The target was a DUF1579 domain-containing protein from Planctomycetota.

Target sequence: MFAKPQSEHQWLEQILGEWKFDHDCKMPDGSNSTTHGKMSCRSLGGMWVICESGGESAEGEPWSSIMTLGFDTAEGRYVGTFVGSMMSNIWPYEGCLDESGKKLLLSSRGPAFDGSGKANYRDTIHIMDADTWMMTSELQDENGQWIEFMSGKHTRC

Starting nanobody, numbered sequentially along the chain: QVQLVESGGGVVQPGRSLRLSCAASGFTGDIYRMGWYRQAPGKQRELVARIIISSGRTNYADSVKGRFTISRDNSKNTMYLQMNSLKPEDTAVYYCAARTVLRYYVLYPHWGQGTQVTVSS

Co-folded model of the target and the binder:
């Protein structure tokens, strides 16, 4: 018997479809950059959402990525992955909705900003309305504070 | 600890050659791009040459095209800048730079301490 989608899987359906985005990045030297791209999010059997993104870096280099999101019913949490064409490591996600039910908070660990060791990261998917959602990316500093380094508005095409 | 260590700088006469080296160590994330920048006194730091690690694609400042060559030695995790036909205007501190990939396509810069190149008679 196949697993059956439940309300947590249905929550993810809000990001299905075709999106354009602008991602604003804050660099350690105080400079900012904006990157433009497109994202296509499709359902895998109602159990997973698969988001394929692409664009060009500020230096004109092409990039692509795949984000997967689901809900593990046995563990009671959102799960997923992120992979990108510019990196060899996988970014596993574990997450939950916030109190409002509008934000999905996705935790991951990966390489620290200084290039050594690991750091805690948090991506937030914030549903604004049927045609708009935000992605923010934060890292946790040594004092436990979350420092935003990227945000991006996704608008339905 | 991540490190970028430059070597090979010095004082040379115009028309001669130098080879700069940059040894990279301690990185846990992927290095997407490496390059050389230079800064002369009173001037802004400028790109000299860069190389995309995955594709090998290179890019050079117009002032050095045909004279400088960037390359890598994968077995030694070392990047090189071959500087031929040196001119007095090439006098500067040369910095090794690396960019690692953070989340998505965000590139985080890493800098070496620099090595002096002086071209004078």
């Amino acid at each position: 018997m196949f697993a059956k989608p439940q309300s947590e899987h249905q929550w993810l359906e809000q990001i299905l479809g075709e999106w354009k985005f602008d991602h604003d990045c804050k660099m350690p030297d105080g400079s900012n950059s904006t990157t433009h791209g497109k994202m296509s999010c499709r359902s895998l059997g109602g159990m997973w959402v698969i988001c394929e993104s692409g664009g060009e870096s500020a230096e004109g280099e092409p990039w692509s990525s795949i984000m997967t999101l689901g809900f593990d019913t046995a563990e009671g949490r959102y799960v997923g992955t992120f992979v990108g064409s510019m990196m060899s490591n996988i970014w596993p996600y574990e997450g939950c909705l916030d109190e409002s039910g509008k934000k999905l908070l996705l935790s991951s660990r990966g390489p620290a900003f200084d290039g050594s060791g690991k750091a805690n990261y948090r991506d937030t998917i914030h549903i604004m309305d049927a045609d708009t959602w935000m992605m923010t990316s934060e890292l946790q500093d040594e004092n436990g504070q979350w420092i935003e380094f990227m945000s991006g508005k996704h608008t339905r095409c | 600890q991540v490190q970028l260590v430059e070597s090979g700088g010095g004082v040379v006469q115009p028309g001669r050659s130098l080879r700069l080296s940059c040894a990279a160590s301690g990185f846990t994330g992927d290095i997407y791009r490496m390059g050389w920048y230079r800064q002369a006194p009173g001037k802004q730091r400028e790109l000299v040459a860069r190389i995309i690690i995955s594709s090998g694609r290179t890019n050079y400042a117009d002032s050095v095209k045909g004279r400088f060559t960037i390359s890598r030695d994968n077995s030694k995790n070392t990047m090189y800048l071959q500087m031929n036909s040196l001119k007095p205007e090439d006098t500067a501190v040369y910095y090794c730079a690396a960019r690692t990939v953070l989340r998505y396509y965000v590139l985080y810069p890493h800098w070496g301490q620099g090595t002096q190149v002086t071209v004078s008679s």

All structures and binding effects described here were computed, not measured in a laboratory.

## Trial 1: R33N, V101G, Y105R

In the binder's CDR1, Arg33 formed a salt bridge with target Glu59. In CDR3, Val101 lay against target Met86 and Met87, and Tyr105 against His23, Thr35 and Trp63. The variant was predicted to bind more weakly than the start, which was kept. It could not be placed reliably, so lost charge pairing and hydrophobic contact were only plausible causes.

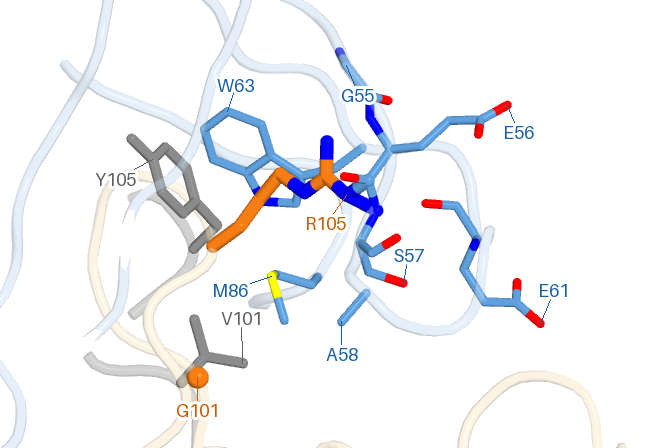
Y105R and V101G near target Trp63 and Met86, with old side chains gray, new ones orange and target residues blue. Only one of the repeated predictions is pictured each time, with dashes for its possible hydrogen bonds; the description keeps to bonds found in a majority of the models.

## Trial 2: T28R, V101T, L102E

Thr28 in CDR1 hydrogen-bonded to the target backbone at Gly115 and Gly117. In CDR3, Val101 touched the target's methionine pair and Leu102 its Phe113. The prediction flagged a large affinity loss. No dependable pose emerged, perhaps because a hydroxyl and a carboxylate suited those nonpolar surfaces poorly.

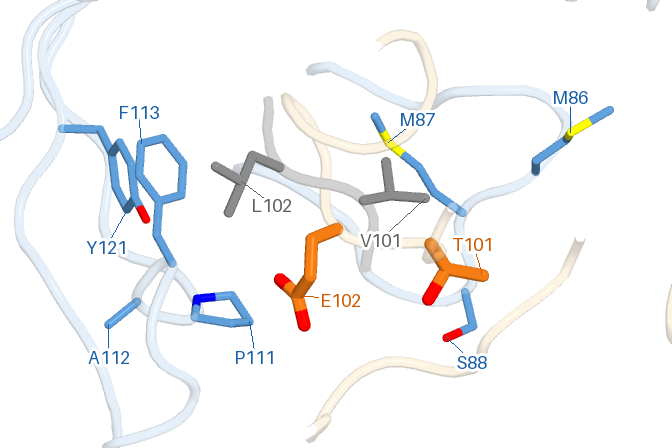
L102E and V101T near target Met86, Met87 and Phe113.

## Trial 3: T28Q, Y104D, H110N

Binder Thr28 held the target's Gly115 loop, while in CDR3, Tyr104 contacted target Phe82, Met135 and Met150, and His110 met Asp114. Swapped into the start, these substitutions left predicted binding about the same and were not kept.

Gln28 lost the hydrogen bonds, Asp104 met target Trp63 and Phe82, and Asn110 made little contact. New packing by binder Leu102 and Pro109 may have compensated.

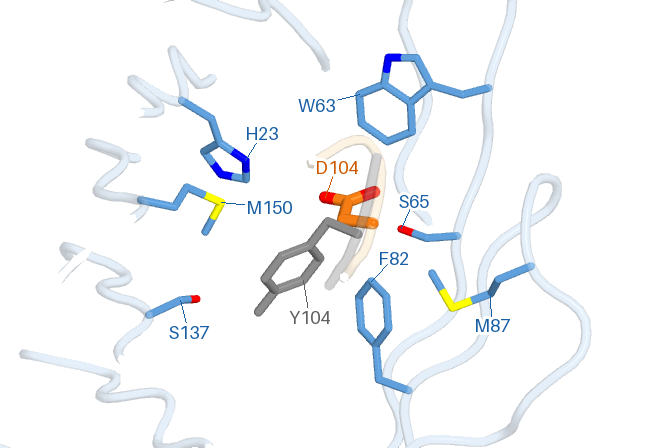
Y104D near target Trp63, Phe82 and Met150.

## Trial 4: D30E, R33K, R103G

Asp30 in CDR1 hydrogen-bonded to target Ser88, and Arg33 paired with target Glu59. Arg103 in CDR3 lay among target aromatic rings and formed a salt bridge with Asp123. After these substitutions, predicted affinity was lower. The pose was uncertain, but glycine could supply neither arginine's charge nor its packing, a likely cost.

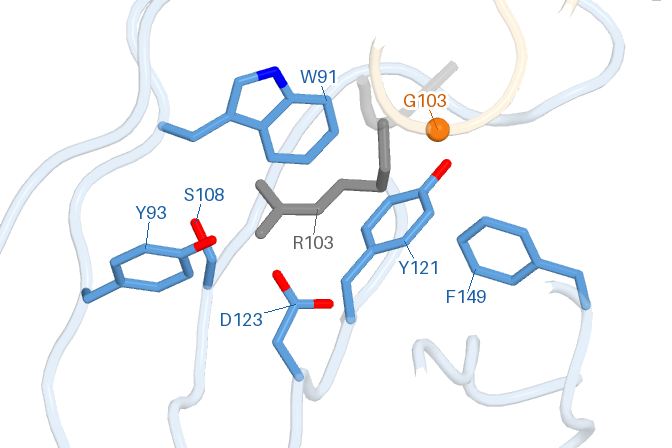
R103G near target Trp91, Tyr93 and Asp123.

## Trial 5: F27D, T28Y, Y108V

In CDR1, Phe27 grazed target Gly115 and Thr28 bonded to that loop's backbone. Tyr108 in CDR3 contacted target Pro28, Phe113 and Asp114. This variant was a stronger predicted binder and became the best design so far.

Asp27 remained peripheral, Tyr28 found no stable contact, and Val108 kept only target Phe113. Hydrogen bonds appeared from binder Val2, Tyr32 and Arg99 to target Asp114, Glu59 and Ser31, respectively. The smaller valine may have let the binder settle differently, though its effect was not isolated.

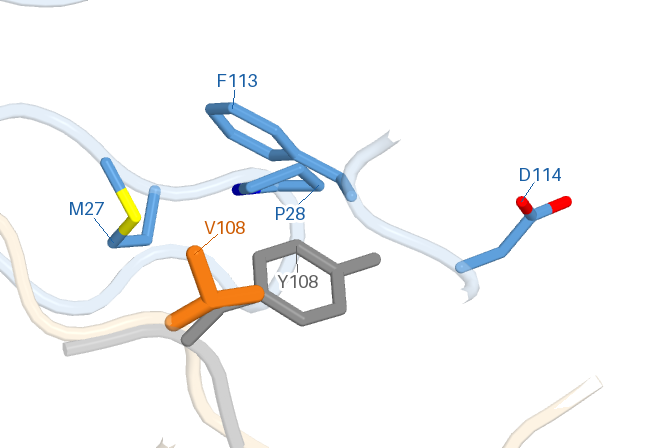
Y108V near target Pro28, Phe113 and Asp114.

## Trial 6: L102V, R103Y, Y104G

In CDR3, Leu102 touched target Trp91, Phe113, Tyr121 and Phe149, Arg103 paired with target Asp123, and Tyr104 met target Trp63, Ser65 and Phe82. The prediction signalled little change in affinity, so the trial 5 design stayed.

Val102 kept most of leucine's partners, while Gly104 made only glancing contact. Tyr103 packed among the target aromatics and hydrogen-bonded to Asp123, possibly offsetting the lost salt bridge.

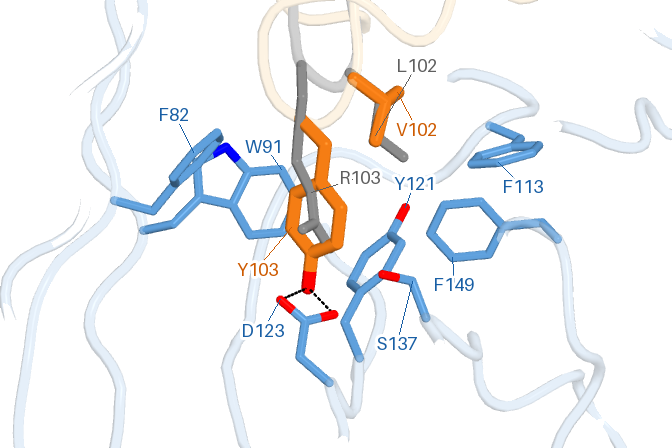
R103Y and L102V near target Trp91, Tyr121 and Asp123.

## Trial 7: R57Y, R103W, L107F

Arg57 in CDR2 and Arg103 in CDR3 formed salt bridges with target Glu61 and Asp123, respectively, and CDR3 Leu107 brushed target Met27. Introduced into the best design so far, the substitutions severely impaired modelled binding. No reliable complex was obtained. Trading both charge pairs for bulky rings may have been responsible.

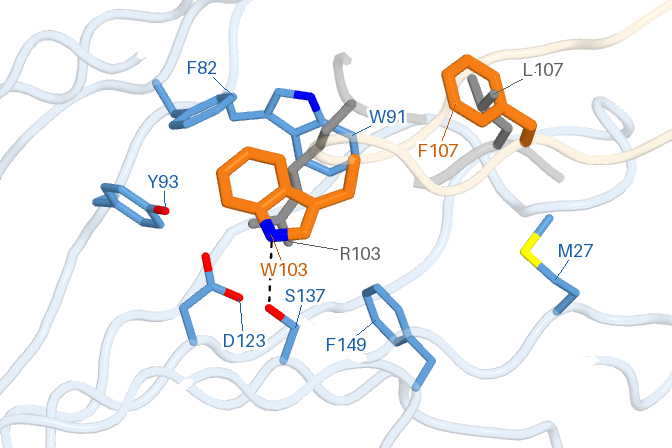
R103W and L107F near target Met27, Trp91 and Asp123.

## Trial 8: Y32M, Y104F, V108S

Tyr32 in CDR1 hydrogen-bonded to target Ser57 and Glu59. Binder Tyr104 rested against target Trp63, Ser65 and Phe82, and Val108 against Phe113. After the substitutions, computed affinity was far lower, with no trustworthy pose. Methionine could not replace Tyr32's hydroxyl and serine offered less nonpolar surface than valine, but the individual effects could not be separated.

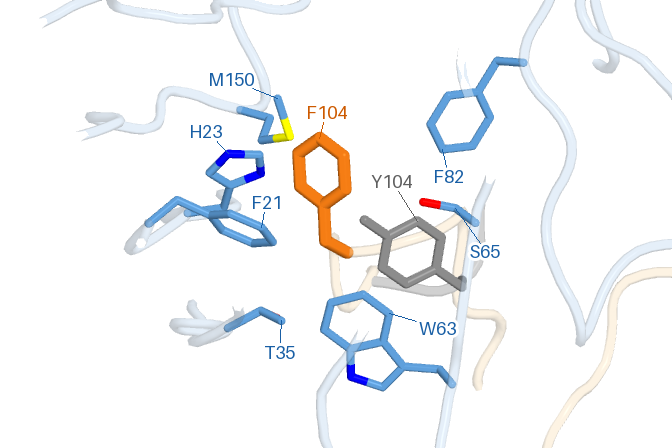
Y104F near target Trp63, Ser65 and Phe82, with the variant laid onto the earlier design's pose.

## Trial 9: D27Q, S55H, V106F

Asp27 in CDR1 and Ser55 in CDR2 scarcely reached the target, whereas Val106 in CDR3 sat against target Cys25 and Phe149. The variant was a weaker predicted binder than the best design so far.

Gln27 stayed marginal and His55 had no lasting contact. Phe106 reached target His23, Cys25, Ser33 through Thr35, and Met150, and the pose shifted. The ring may have been too large for valine's place.

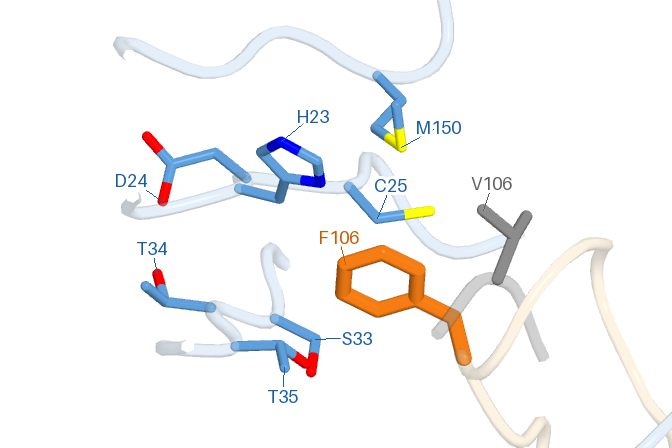
V106F near target His23, Cys25 and Met150.

## Trial 10: D30H, R33Y, V108M

Binder Asp30 bonded to both the backbone and side chain of target Ser88, Arg33 paired with target Glu59, and Val108 touched target Phe113. The prediction pointed to a large loss of affinity.

His30 kept only the side-chain bond, Tyr33 replaced the salt bridge with a hydrogen bond, and Met108 added target Pro28. Binder Tyr32 also lost its hydrogen bonds, suggesting weaker polar anchoring across CDR1.

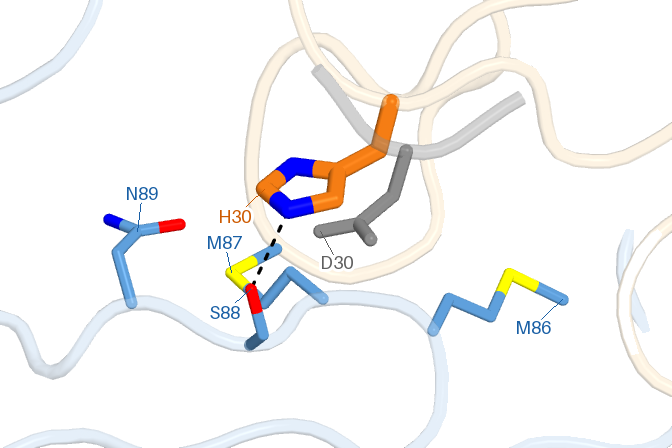
D30H near target Met87 and Ser88.

## Trial 11: D27F, R99D, Y104F

Binder Asp27 grazed target Gly115. In CDR3, Arg99 hydrogen-bonded to target Ser31, and Tyr104 contacted target Trp63, Ser65 and Phe82. Together the substitutions boosted predicted binding, and the variant became the best design so far.

The restored Phe27 stayed peripheral and Asp99 had no steady partner. Phe104 lay against target His23, Phe82, Asp123, Met135 and Met150, while binder Tyr28 engaged the Gly115 loop. Removing the hydroxyl may have suited ring 104 to its largely nonpolar pocket, although Y104F was also present in trial 8 and could not take sole credit.

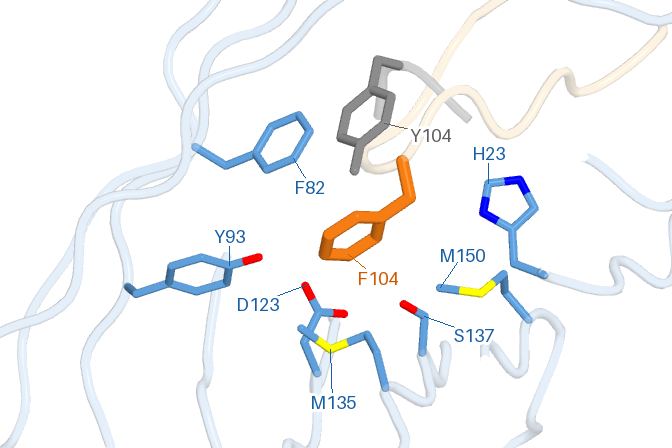
Y104F near target Phe82, Met135 and Met150, with the old binder laid onto the new pose.

## Trial 12: D30K, Y32I, R50N

In CDR1, Asp30 bonded to target Ser88 and Tyr32 touched target Met86. Arg50 in CDR2 formed a salt bridge with target Glu59. With these substitutions, expected affinity was lower.

Lys30 moved to target Met86, Ile32 only skimmed target Glu61, and Asn50 lost steady contact. Giving up the serine bonds and a charge pair probably outweighed new backbone bonds at the binder's N-terminus.

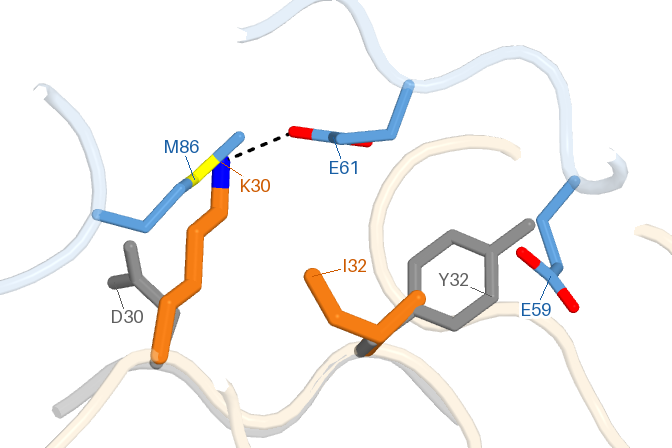
D30K and Y32I near target Glu59, Glu61 and Met86, with the old binder laid onto the new pose.

## Trial 13: D30R, S55G, R103T

Binder Asp30 held target Ser88, Ser55 brushed target Glu61, and Arg103 reached past the target aromatics to Asp123. This variant was predicted to be a far weaker binder. Its placement was unresolved, but charge reversal at 30 and a short, neutral side chain at 103 plausibly removed two anchors.

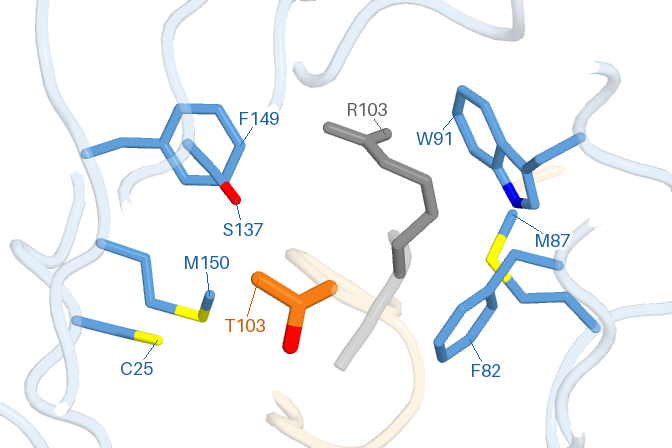
R103T near target Phe82, Trp91 and Phe149.

## Trial 14: Y28T, R103Y, V108I

Binder Tyr28 lay along target Pro111 and Ser116 through Lys118, Arg103 paired with target Asp123, and Val108 touched target Met27 and Phe113. The prediction flagged an affinity loss.

Thr28 regained its original hydrogen bonds but packed less widely, Tyr103 hydrogen-bonded to target Asp123, and Ile108 kept valine's partners. Since R103Y was tolerated in trial 6, the cost may have come from position 28 or depended on the surrounding residues.

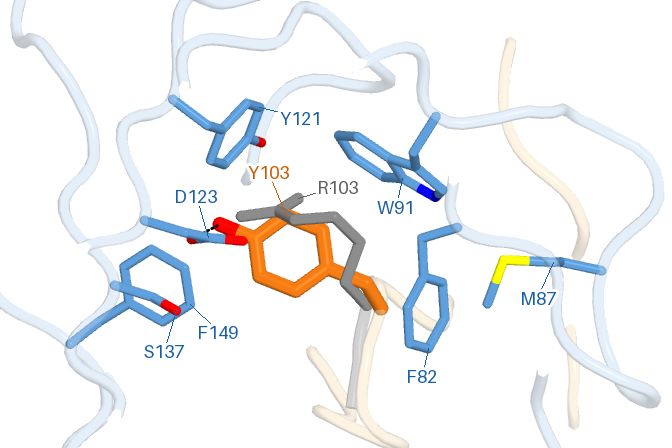
R103Y near target Trp91, Tyr121 and Asp123.

## Trial 15: Y28I, V101I, R103M

Binder Tyr28 covered the target's Gly115 loop, Val101 its methionine pair, and Arg103 its aromatics and Asp123. Placed in the best design so far, the substitutions impaired predicted binding.

Ile28 kept the backbone bond but lost target Pro111 and Lys118, and Ile101 retained the same partners. Met103 still met aromatic rings but could not form a salt bridge. Either loss could have explained the decline.

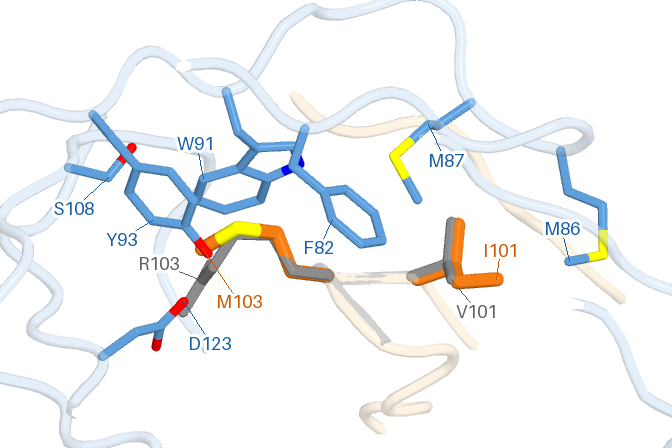
R103M and V101I near target Met86, Trp91 and Asp123.

## The best design and what the target favored

The trial 11 design was best overall, with far better predicted binding than the start and a confidently modelled interface. Its net substitutions were T28Y, R99D, Y104F and Y108V.

Final sequence: QVQLVESGGGVVQPGRSLRLSCAASGFYGDIYRMGWYRQAPGKQRELVARIIISSGRTNYADSVKGRFTISRDNSKNTMYLQMNSLKPEDTAVYYCAADTVLRFYVLVPHWGQGTQVTVSS

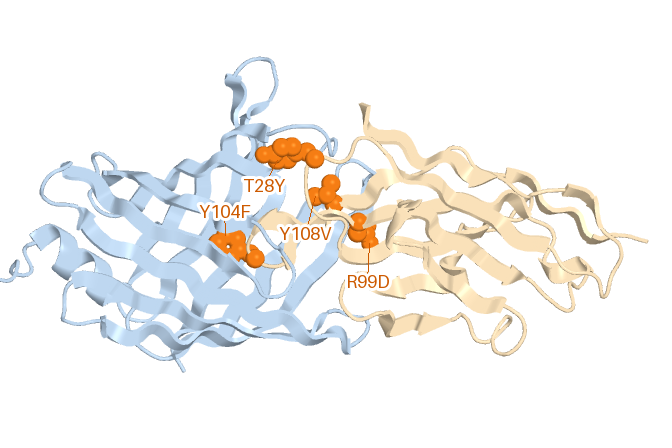
The final complex, with the target pale blue, the binder pale orange and side chains that differ from the start as orange spheres.

Because substitutions always came in groups, preferences at single positions remained inferences. The predictions favored a largely hydrophobic CDR3: Val101 on target Met86 and Met87, Leu102 among the target aromatics, Phe104 beside target Phe82 and Met150, Tyr105 on target Trp63, and compact valines at 106 and 108. At 103 they favored arginine, which combined packing against rings with a salt bridge to target Asp123.

Around this core, they favored binder Tyr28 along the target's Gly115 loop, Asp30 bonded to target Ser88, Tyr32 against target Met86, and arginines at 33, 50 and 57 facing target Glu59 and Glu61. They disfavored variants that replaced Asp30 or those arginines, put polar side chains at 102 or 108, enlarged 106 to a ring, or cut 103 down to a short residue.